Changes to a nanobody against a DUF1330 domain-containing protein

The target is a DUF1330 domain-containing protein from Actinomycetota: MQHIEANDAAIDAMRALDPTESIIMLNLLKFRDIALEGFGVDGMTGGQAFRRYGELNDAEDVKFGGDPIWMGLAKNTVIGDEDWDLAILVRYPTRQHFIDKLDNAKYREISKVRHAALLDSRLVELSQLIPAP

The starting nanobody, numbered sequentially rather than by an antibody scheme: EVQLVESGGGLVQPGGSLRLSCAASGFDFDRQLMSWVRQAPGKGLEWIGEINAVDKPHYNPSLKSLVTISRDNSKNTLYLQMNSLRAEDTATYYCTAEYEFTIGGSASMEYWGQGTTVTVSS

Predicted starting complex, target first:
């Protein structure tokens, strides 16, 4: 089953939590070979389209505070049968910064490029127990 | 100075096979996304495929059955194996290098080789 778009019920649950808590968003990402057509990335690989999304997203993160604090290329799945290309931890100063980003109309347009780039993904909210390296 | 030097081009008969090499120097090869791109005479650039720093490739679907990309980080060398060559595969073949992702969204430098010419002809 492909999971690319946000879960409305999960986002509503986040809105009910402490808006001032600092959070880390875990991303696991699997790229398409070729990006979907019709999203401004025609002819790009999925990886290229995701990098394009990253460039557009970084221009917006000036106001939403997303800070990628760790990135790793996925090599082997040691337990399970999922296949990933990239893992990213993104820190937000508060939960509200992340929610504001998702509610932002310009970001919603940019996220269509993410949709075009990915075959599958996971986006999981984390509370940090041990400081990042 | 960053240098990418392609080799292995030449004349080959239809149905033949050819392996191209790209020797890299002047940068941290084993952290780069490496790609092959070709340009047939009078045509635009056509992406062939890529291979990332952990040896995971992605290919142009129209070429996927005909090509294999590999890398040897101990020799700073990228390879393109092409099989069942046809006249339409006549082109100049380029290797490229870039960082796949940068923190903070800084623009990535993309480096290109000078190209090696493959001619597929009877």
């Amino acid at each position: 089953m492909q999971h690319i778009e946000a879960n409305d019920a999960a986002i509503d649950a986040m809105r009910a939590l402490d808006p001032t808590e600092s959070i880390i968003m875990l991303n696991l990402l699997k790229f398409r070979d070729i990006a979907l057509e019709g999203f401004g990335v025609d002819g790009m690989t999925g990886g290229q389209a995701f990098r394009r999304y990253g460039e557009l997203n970084d221009a917006e993160d000036v106001k939403f505070g997303g800070d990628p604090i760790w990135m790793g290329l996925a090599k082997n799945t040691v337990i399970g049968d999922e296949d990933w290309d990239l893992a990213i931890l993104v820190r937000y100063p508060t939960r509200q910064h992340f929610i504001d980003k998702l509610d932002n109309a310009k970001y919603r347009e940019i996220s269509k490029v993410r949709h075009a780039a990915l075959l599958d993904s996971r986006l999981v909210e984390l509370s940090q127990l041990i400081p990042a390296p | 100075e960053v240098q990418l030097v392609e080799s292995g081009g030449g004349l080959v008969q239809p149905g033949g096979s050819l392996r191209l090499s790209c020797a890299a120097s002047g940068f941290d090869f084993d952290r780069q996304l490496m790609s092959w791109v070709r340009q047939a005479p009078g045509k635009g650039l056509e992406w062939i495929g890529e291979i990332n720093a952990v040896d995971k490739p992605h290919y142009n679907p129209s070429l996927k059955s005909l090509v294999t990309i590999s890398r040897d980080n101990s020799k700073n060398t990228l390879y393109l194996q092409m099989n069942s060559l046809r006249a339409e595969d006549t082109a100049t073949y380029y290797c490229t290098a870039e960082y796949e992702f940068t923190i903070g969204g800084s623009a990535s430098m993309e480096y290109w080789g000078q190209g090696t010419t493959v001619t597929v002809s009877s």

All structures and binding effects described here are computed predictions, not laboratory measurements.

With phenylalanine 101 to methionine and isoleucine 103 to lysine, both in CDR3, the binder's predicted hold on the target loosens. Neither this design nor the starting one can be placed reliably on the target, so no contacts explain the difference. The starting sequence stays.

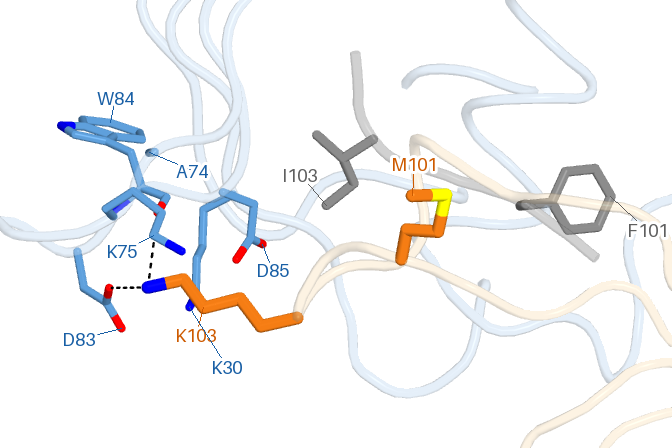
Phenylalanine 101 to methionine and isoleucine 103 to lysine, with the old binder overlaid on the new pose, old side chains gray, new ones orange, and target residues including Lys75, Asp83 and Asp85 blue. Each close-up shows one of several predicted models, with close polar atoms joined by dashes; the text counts only contacts that most of the models share.

Histidine 58 to arginine in the binder's CDR2 is expected to raise affinity. The nanobody now takes a definite position, with Arg58 forming salt bridges to target Asp33 and Asp85. A long, fully charged side chain probably suits these acids better than a mostly neutral histidine. This becomes the best design so far.

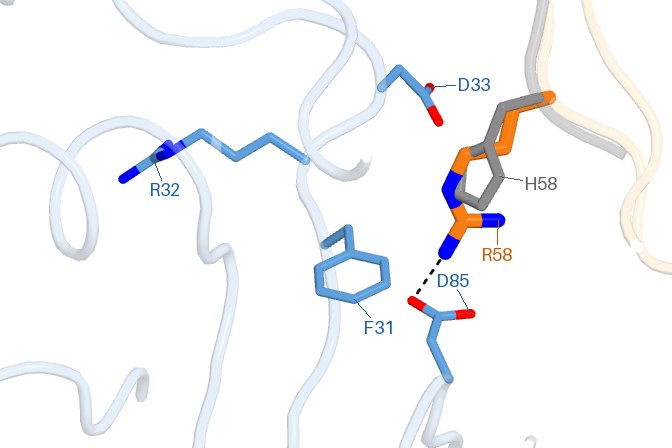
Histidine 58 to arginine, with target Asp33 and Asp85.

The variant combining alanine 53 to isoleucine in CDR2, phenylalanine 101 to isoleucine and isoleucine 103 to leucine is predicted to be far less able to bind. Phe101 had rested against target Phe31, Phe50, Arg51, Met71 and Leu86, Ile103 against Met71, and Ala53 lightly against Leu73. The placement now becomes uncertain. I suspect the lost ring, though three changes share the result. None is kept.

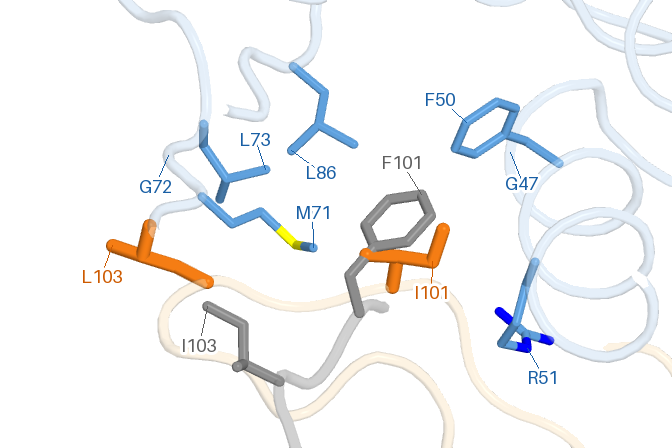
Phenylalanine 101 to isoleucine and isoleucine 103 to leucine, with target Phe50, Met71 and Leu86.

Phenylalanine 101 to isoleucine alone weakens predicted binding. This single change is enough to unsettle the complex, suggesting that a smaller, branched side chain cannot fill the largely hydrophobic pocket as the ring does. Phe101 stays.

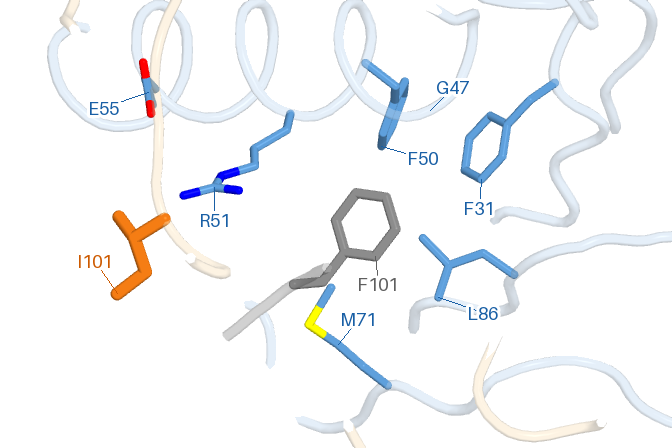
Phenylalanine 101 to isoleucine, overlaid on the earlier pose, with target Phe31, Phe50 and Met71.

In silico, arginine 58 to lysine should lower affinity. The charge is conserved, yet the binder no longer docks convincingly. Arginine's broad guanidinium group may span target Asp33 and Asp85 more easily than a single amine, which seems to matter in this background. The change is dropped.

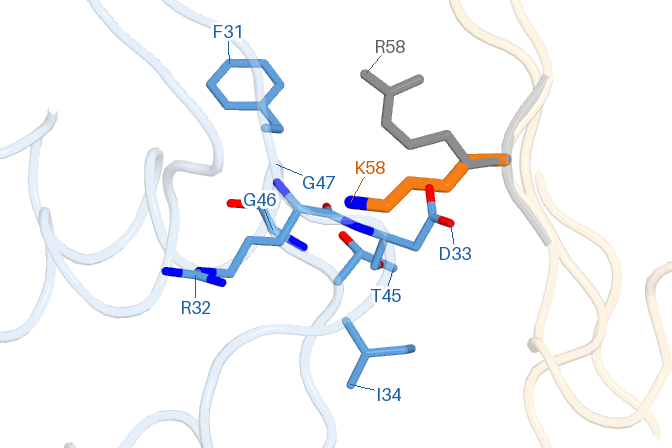
Arginine 58 to lysine, overlaid on the earlier pose, with target Arg32, Asp33 and Ile34.

I'd call arginine 58 to lysine, joined by tyrosine 99 to threonine and glycine 104 to arginine in CDR3, a predicted winner for binding. Lys58 keeps only the bridge to target Asp85 and sits near the like-charged Lys30, while Thr99 just brushes target Arg51, to which Tyr99 made a backbone hydrogen bond. But where Gly104 had no lasting contact, Arg104 lies against target Asp58, forms a salt bridge with it and hydrogen bonds to the Gly66 backbone. Binder Lys56 also gains a bond to the backbone of target Ala74. These gains plausibly outweigh the losses, and all three changes carry forward.

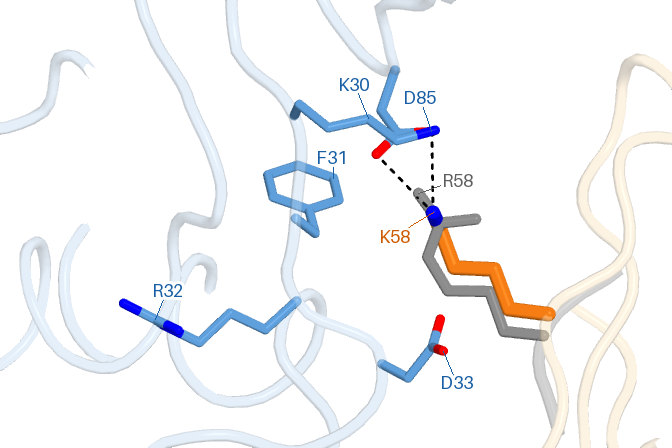
Arginine 58 to lysine, with target Lys30, Asp33 and Asp85.

With phenylalanine 101 to isoleucine and isoleucine 103 to leucine on this new background, the modelled grip loosens. Ile101 still reaches target Met71 and Leu86 but loses Phe31, Phe50, Arg51 and Leu73. Leu103 picks up target Met71, apparently too little to compensate, and the pair is discarded.

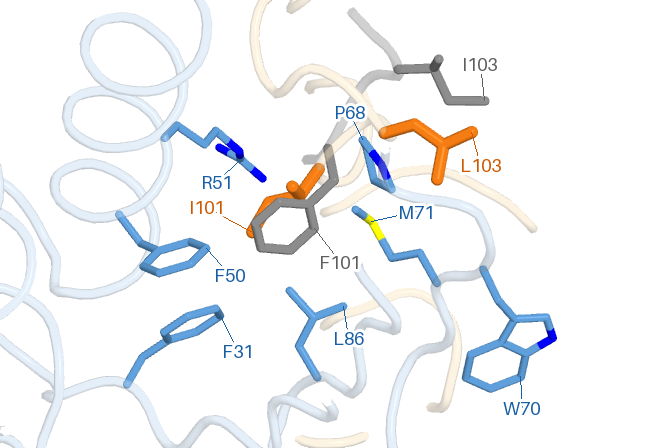
Phenylalanine 101 to isoleucine and isoleucine 103 to leucine, with target Phe31, Met71 and Leu86.

Aspartate 55 to glycine in CDR2, together with phenylalanine 101 to isoleucine and isoleucine 103 to leucine, is expected to lower affinity. Neither residue at 55 engages the target consistently. Ile101 retains only target Phe50 and Met71, while Leu103 meets Pro68 and Met71. Again the pocket looks underfilled, and the best design so far stands.

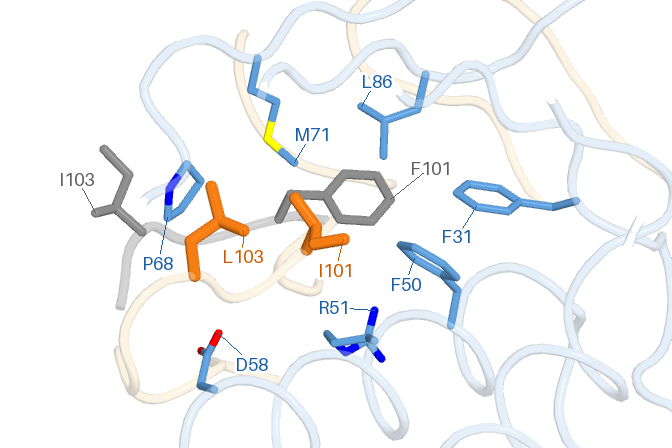
Phenylalanine 101 to isoleucine and isoleucine 103 to leucine, with target Phe50, Pro68 and Met71.

The variant with alanine 53 to isoleucine, isoleucine 103 to leucine and, further along CDR3, serine 108 to tyrosine is predicted to be better able to bind. Ile53 presses on target Leu73, which alanine only grazed, and Tyr108 lies against target Arg51, where serine had no partner. Leu103 makes no persistent contact. Elsewhere, binder Glu98 gains a hydrogen bond to target Gln48 and Lys58 escapes target Lys30, although the bonds from Lys56 to target Ala74 and from the Glu100 backbone to target Arg51 disappear. The added packing may explain the gain, and all three changes are kept.

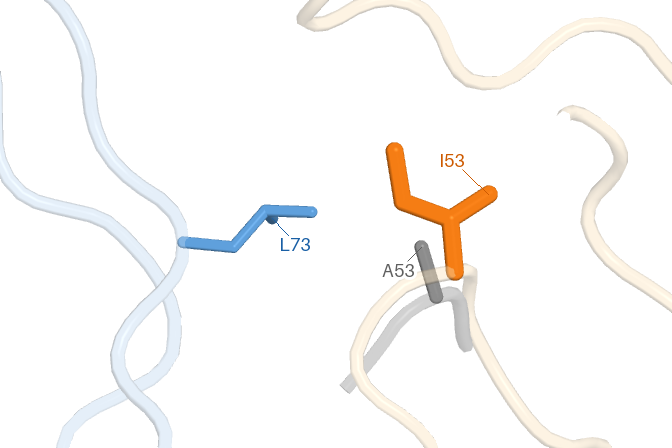
Alanine 53 to isoleucine, with target Leu73.

Tyrosine 108 to leucine greatly weakens predicted binding, and the binder has no dependable placement. An aromatic face can pair with the guanidinium of target Arg51 as leucine cannot. That is probably only part of the reason, since earlier designs dock with serine here. Tyr108 stays.

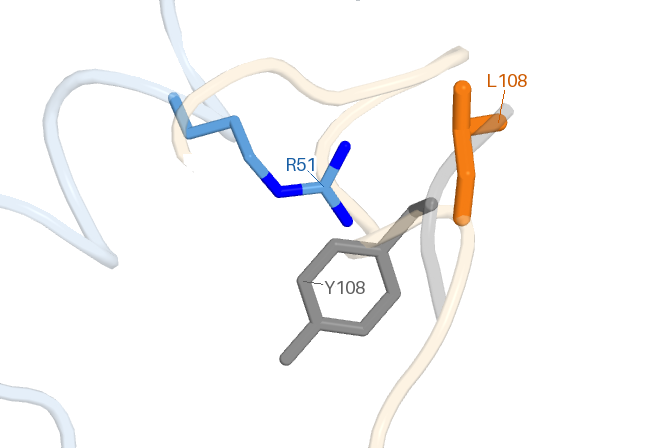
Tyrosine 108 to leucine, overlaid on the earlier pose, with target Arg51.

In silico, glutamine 32 to phenylalanine in CDR1 with proline 57 to threonine in CDR2 should raise affinity. Neither position holds a target contact before or after, so any effect is presumably indirect, perhaps through loop shape. Binder Glu100 regains its backbone bond to target Arg51, and Leu103 settles onto target Pro68 and Met71. Both changes carry forward.

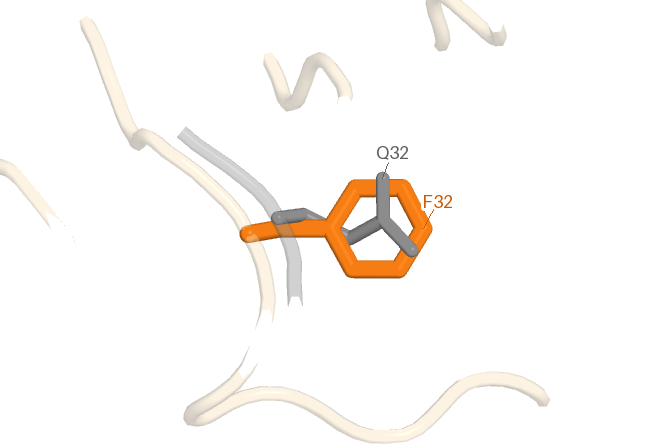
Glutamine 32 to phenylalanine, with no target residue close enough to draw.

I'd call glutamate 50 to arginine, lysine 56 to alanine and tyrosine 59 to tryptophan, all in CDR2, a heavy loser for predicted binding. Glu50 and Tyr59 had only skimmed target Thr45 and Asp33, but Lys56 had formed salt bridges to target Asp83 and Asp85 and a hydrogen bond to the Trp84 backbone. Alanine can do none of this, which may be why no clear complex emerges, though the other changes could contribute. The set is dropped.

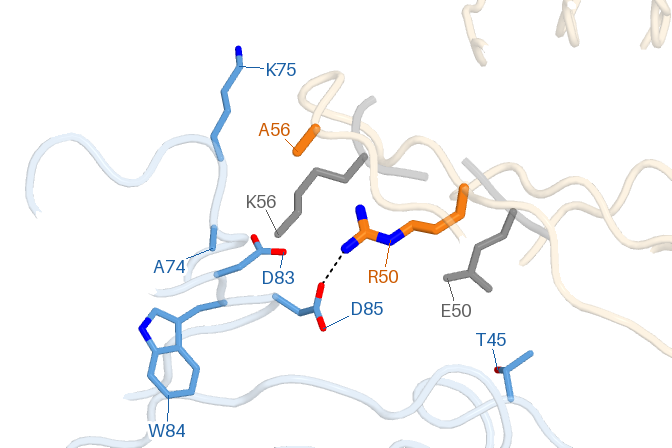
Lysine 56 to alanine and glutamate 50 to arginine, with target Thr45, Asp83, Trp84 and Asp85.

With glutamate 100 to serine in CDR3, the computed hold tightens. The backbone bond to target Arg51 survives, the contact with Leu73 goes, and binder Leu103 trades target Met71 for Trp70. The contacts offer no obvious cause, although a small side chain may let the loop sit more comfortably. Ser100 joins the best design so far.

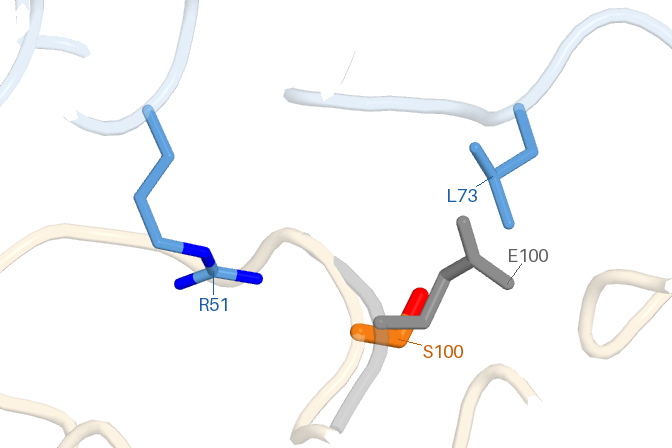
Glutamate 100 to serine, with target Arg51 and Leu73.

Asparagine 52 to valine in CDR2, with glutamate 98 to aspartate and phenylalanine 101 to arginine in CDR3, is expected to lower affinity sharply. The binder's position becomes unresolved. Asn52 had only grazed target Leu73, but a shorter acid at 98 may miss target Gln48, and arginine would bring a charge into the hydrophobic pocket beside target Arg51. None of these is retained.

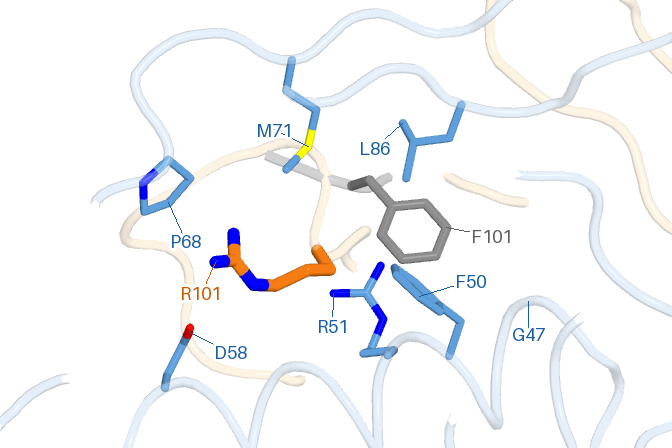
Phenylalanine 101 to arginine, overlaid on the earlier pose, with target Phe50, Arg51 and Leu86.

The variant with asparagine 52 to methionine, glutamate 98 to asparagine and leucine 103 to tyrosine is predicted to be much less able to bind. It too lacks a trustworthy placement. Tyrosine may be too bulky where Leu103 fits against target Pro68 and Trp70. However, this design and the previous one both replace Asn52 and Glu98, so those positions could matter as much. All three revert.

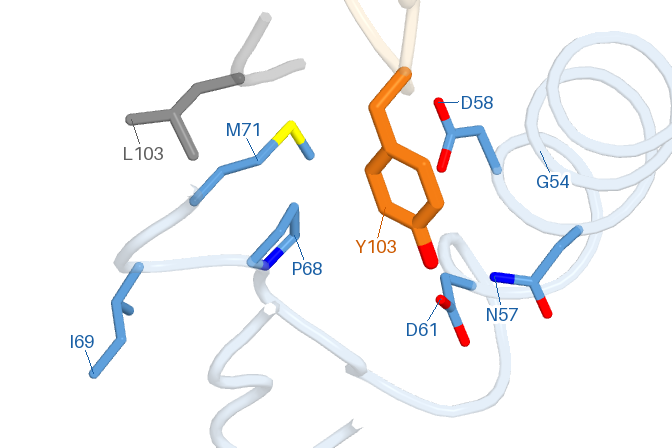
Leucine 103 to tyrosine, overlaid on the earlier pose, with target Asp58, Pro68 and Met71.

Combining isoleucine 53 to leucine, tyrosine 59 to valine and arginine 104 to glutamine greatly weakens modelled binding. Leu53 still rests on target Leu73, and Val59 skims Asp33 as tyrosine did. Gln104, however, merely brushes target Met71, giving up arginine's salt bridges to Asp58 and Asp61, its packing against Asp58 and Pro68, and its bond to Gly66. That loss is the likeliest cause, and the design is set aside.

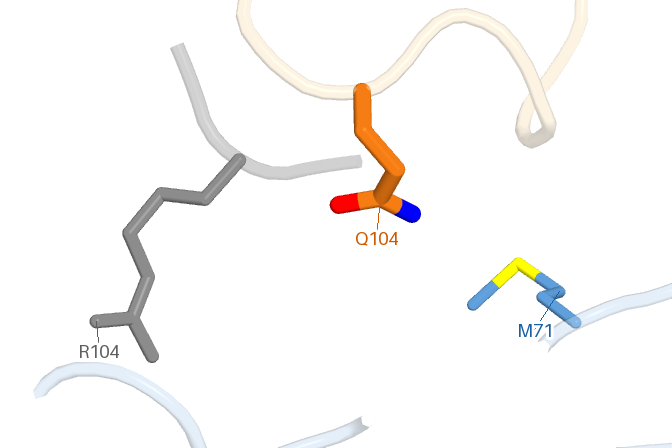
Arginine 104 to glutamine, with the old binder overlaid on the new pose, near target Met71.

In silico, valine 54 to threonine in CDR2 should lower affinity. Both side chains sit against target Leu73 and Lys75, and binder Leu103 even regains target Met71, so lost contacts do not explain it. Threonine swaps a methyl for a hydroxyl, which probably suits this nonpolar contact less well. Val54 stays.

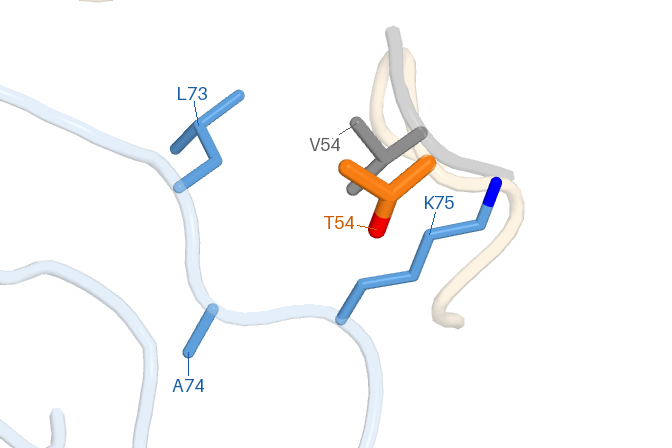
Valine 54 to threonine, with target Leu73, Ala74 and Lys75.

I'd call threonine 102 to asparagine with tyrosine 108 to arginine, both in CDR3, a predicted loser by a wide margin. Position 102 hardly meets target Met71 either way. Arg108 still lies against target Arg51, but now pairs like charges. Binder Glu98 switches from target Gln48 to a salt bridge with Arg51, and Arg104 leaves its bridges with target Asp58 and Asp61 for Asp67. Repulsion may be rearranging the loop's contacts, and neither change is kept.

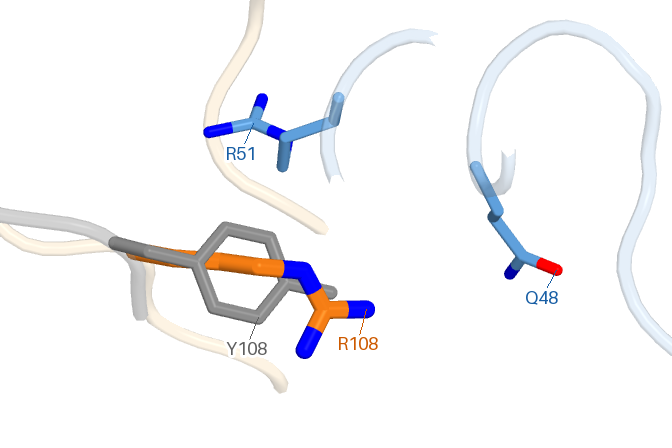
Tyrosine 108 to arginine, with target Gln48 and Arg51.

The best design overall carries Phe32, Ile53, Thr57, Lys58, Thr99, Ser100, Leu103, Arg104 and Tyr108. It has a confidently modelled interface and is predicted to bind far better than the start: EVQLVESGGGLVQPGGSLRLSCAASGFDFDRFLMSWVRQAPGKGLEWIGEINIVDKTKYNPSLKSLVTISRDNSKNTLYLQMNSLRAEDTATYYCTAETSFTLRGSAYMEYWGQGTTVTVSS

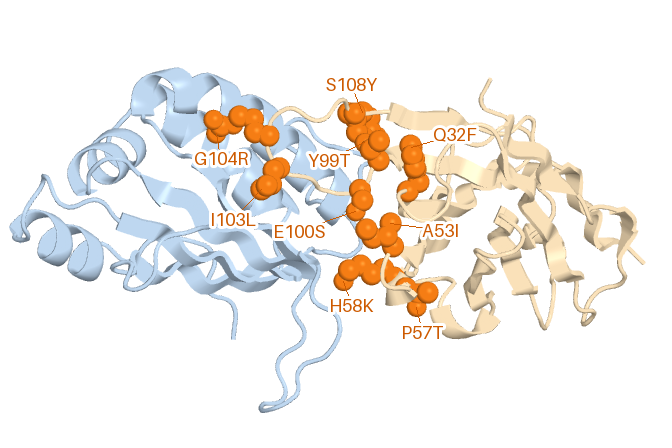
The final complex, with the target pale blue, the binder pale orange and side chains that differ from the start as orange spheres.

The predictions favor a binder with an aromatic centre flanked by positive charges. Phe101 fills the pocket formed by target Phe31, Gly47, Phe50, Arg51 and Leu86. On one side Arg104 engages target Asp58 and Asp61, and on the other Lys56 bridges target Asp83 and Asp85, with Lys58 sharing Asp85. Target Arg51 takes the ring of Tyr108 and backbone bonds from Thr99 and Ser100, while Glu98 bonds to target Gln48. Aliphatic side chains suit binder positions 53 and 54, over target Leu73, and 103, against target Pro68 and Trp70. Framework Trp47 and Pro61 add packing around target Asp33.

The predictions argue against replacing the rings at binder positions 101 and 108 or making 54 polar. Less directly, because the evidence comes from combined changes, they also disfavor neutralizing 56 or 104 and placing a positive charge beside target Arg51.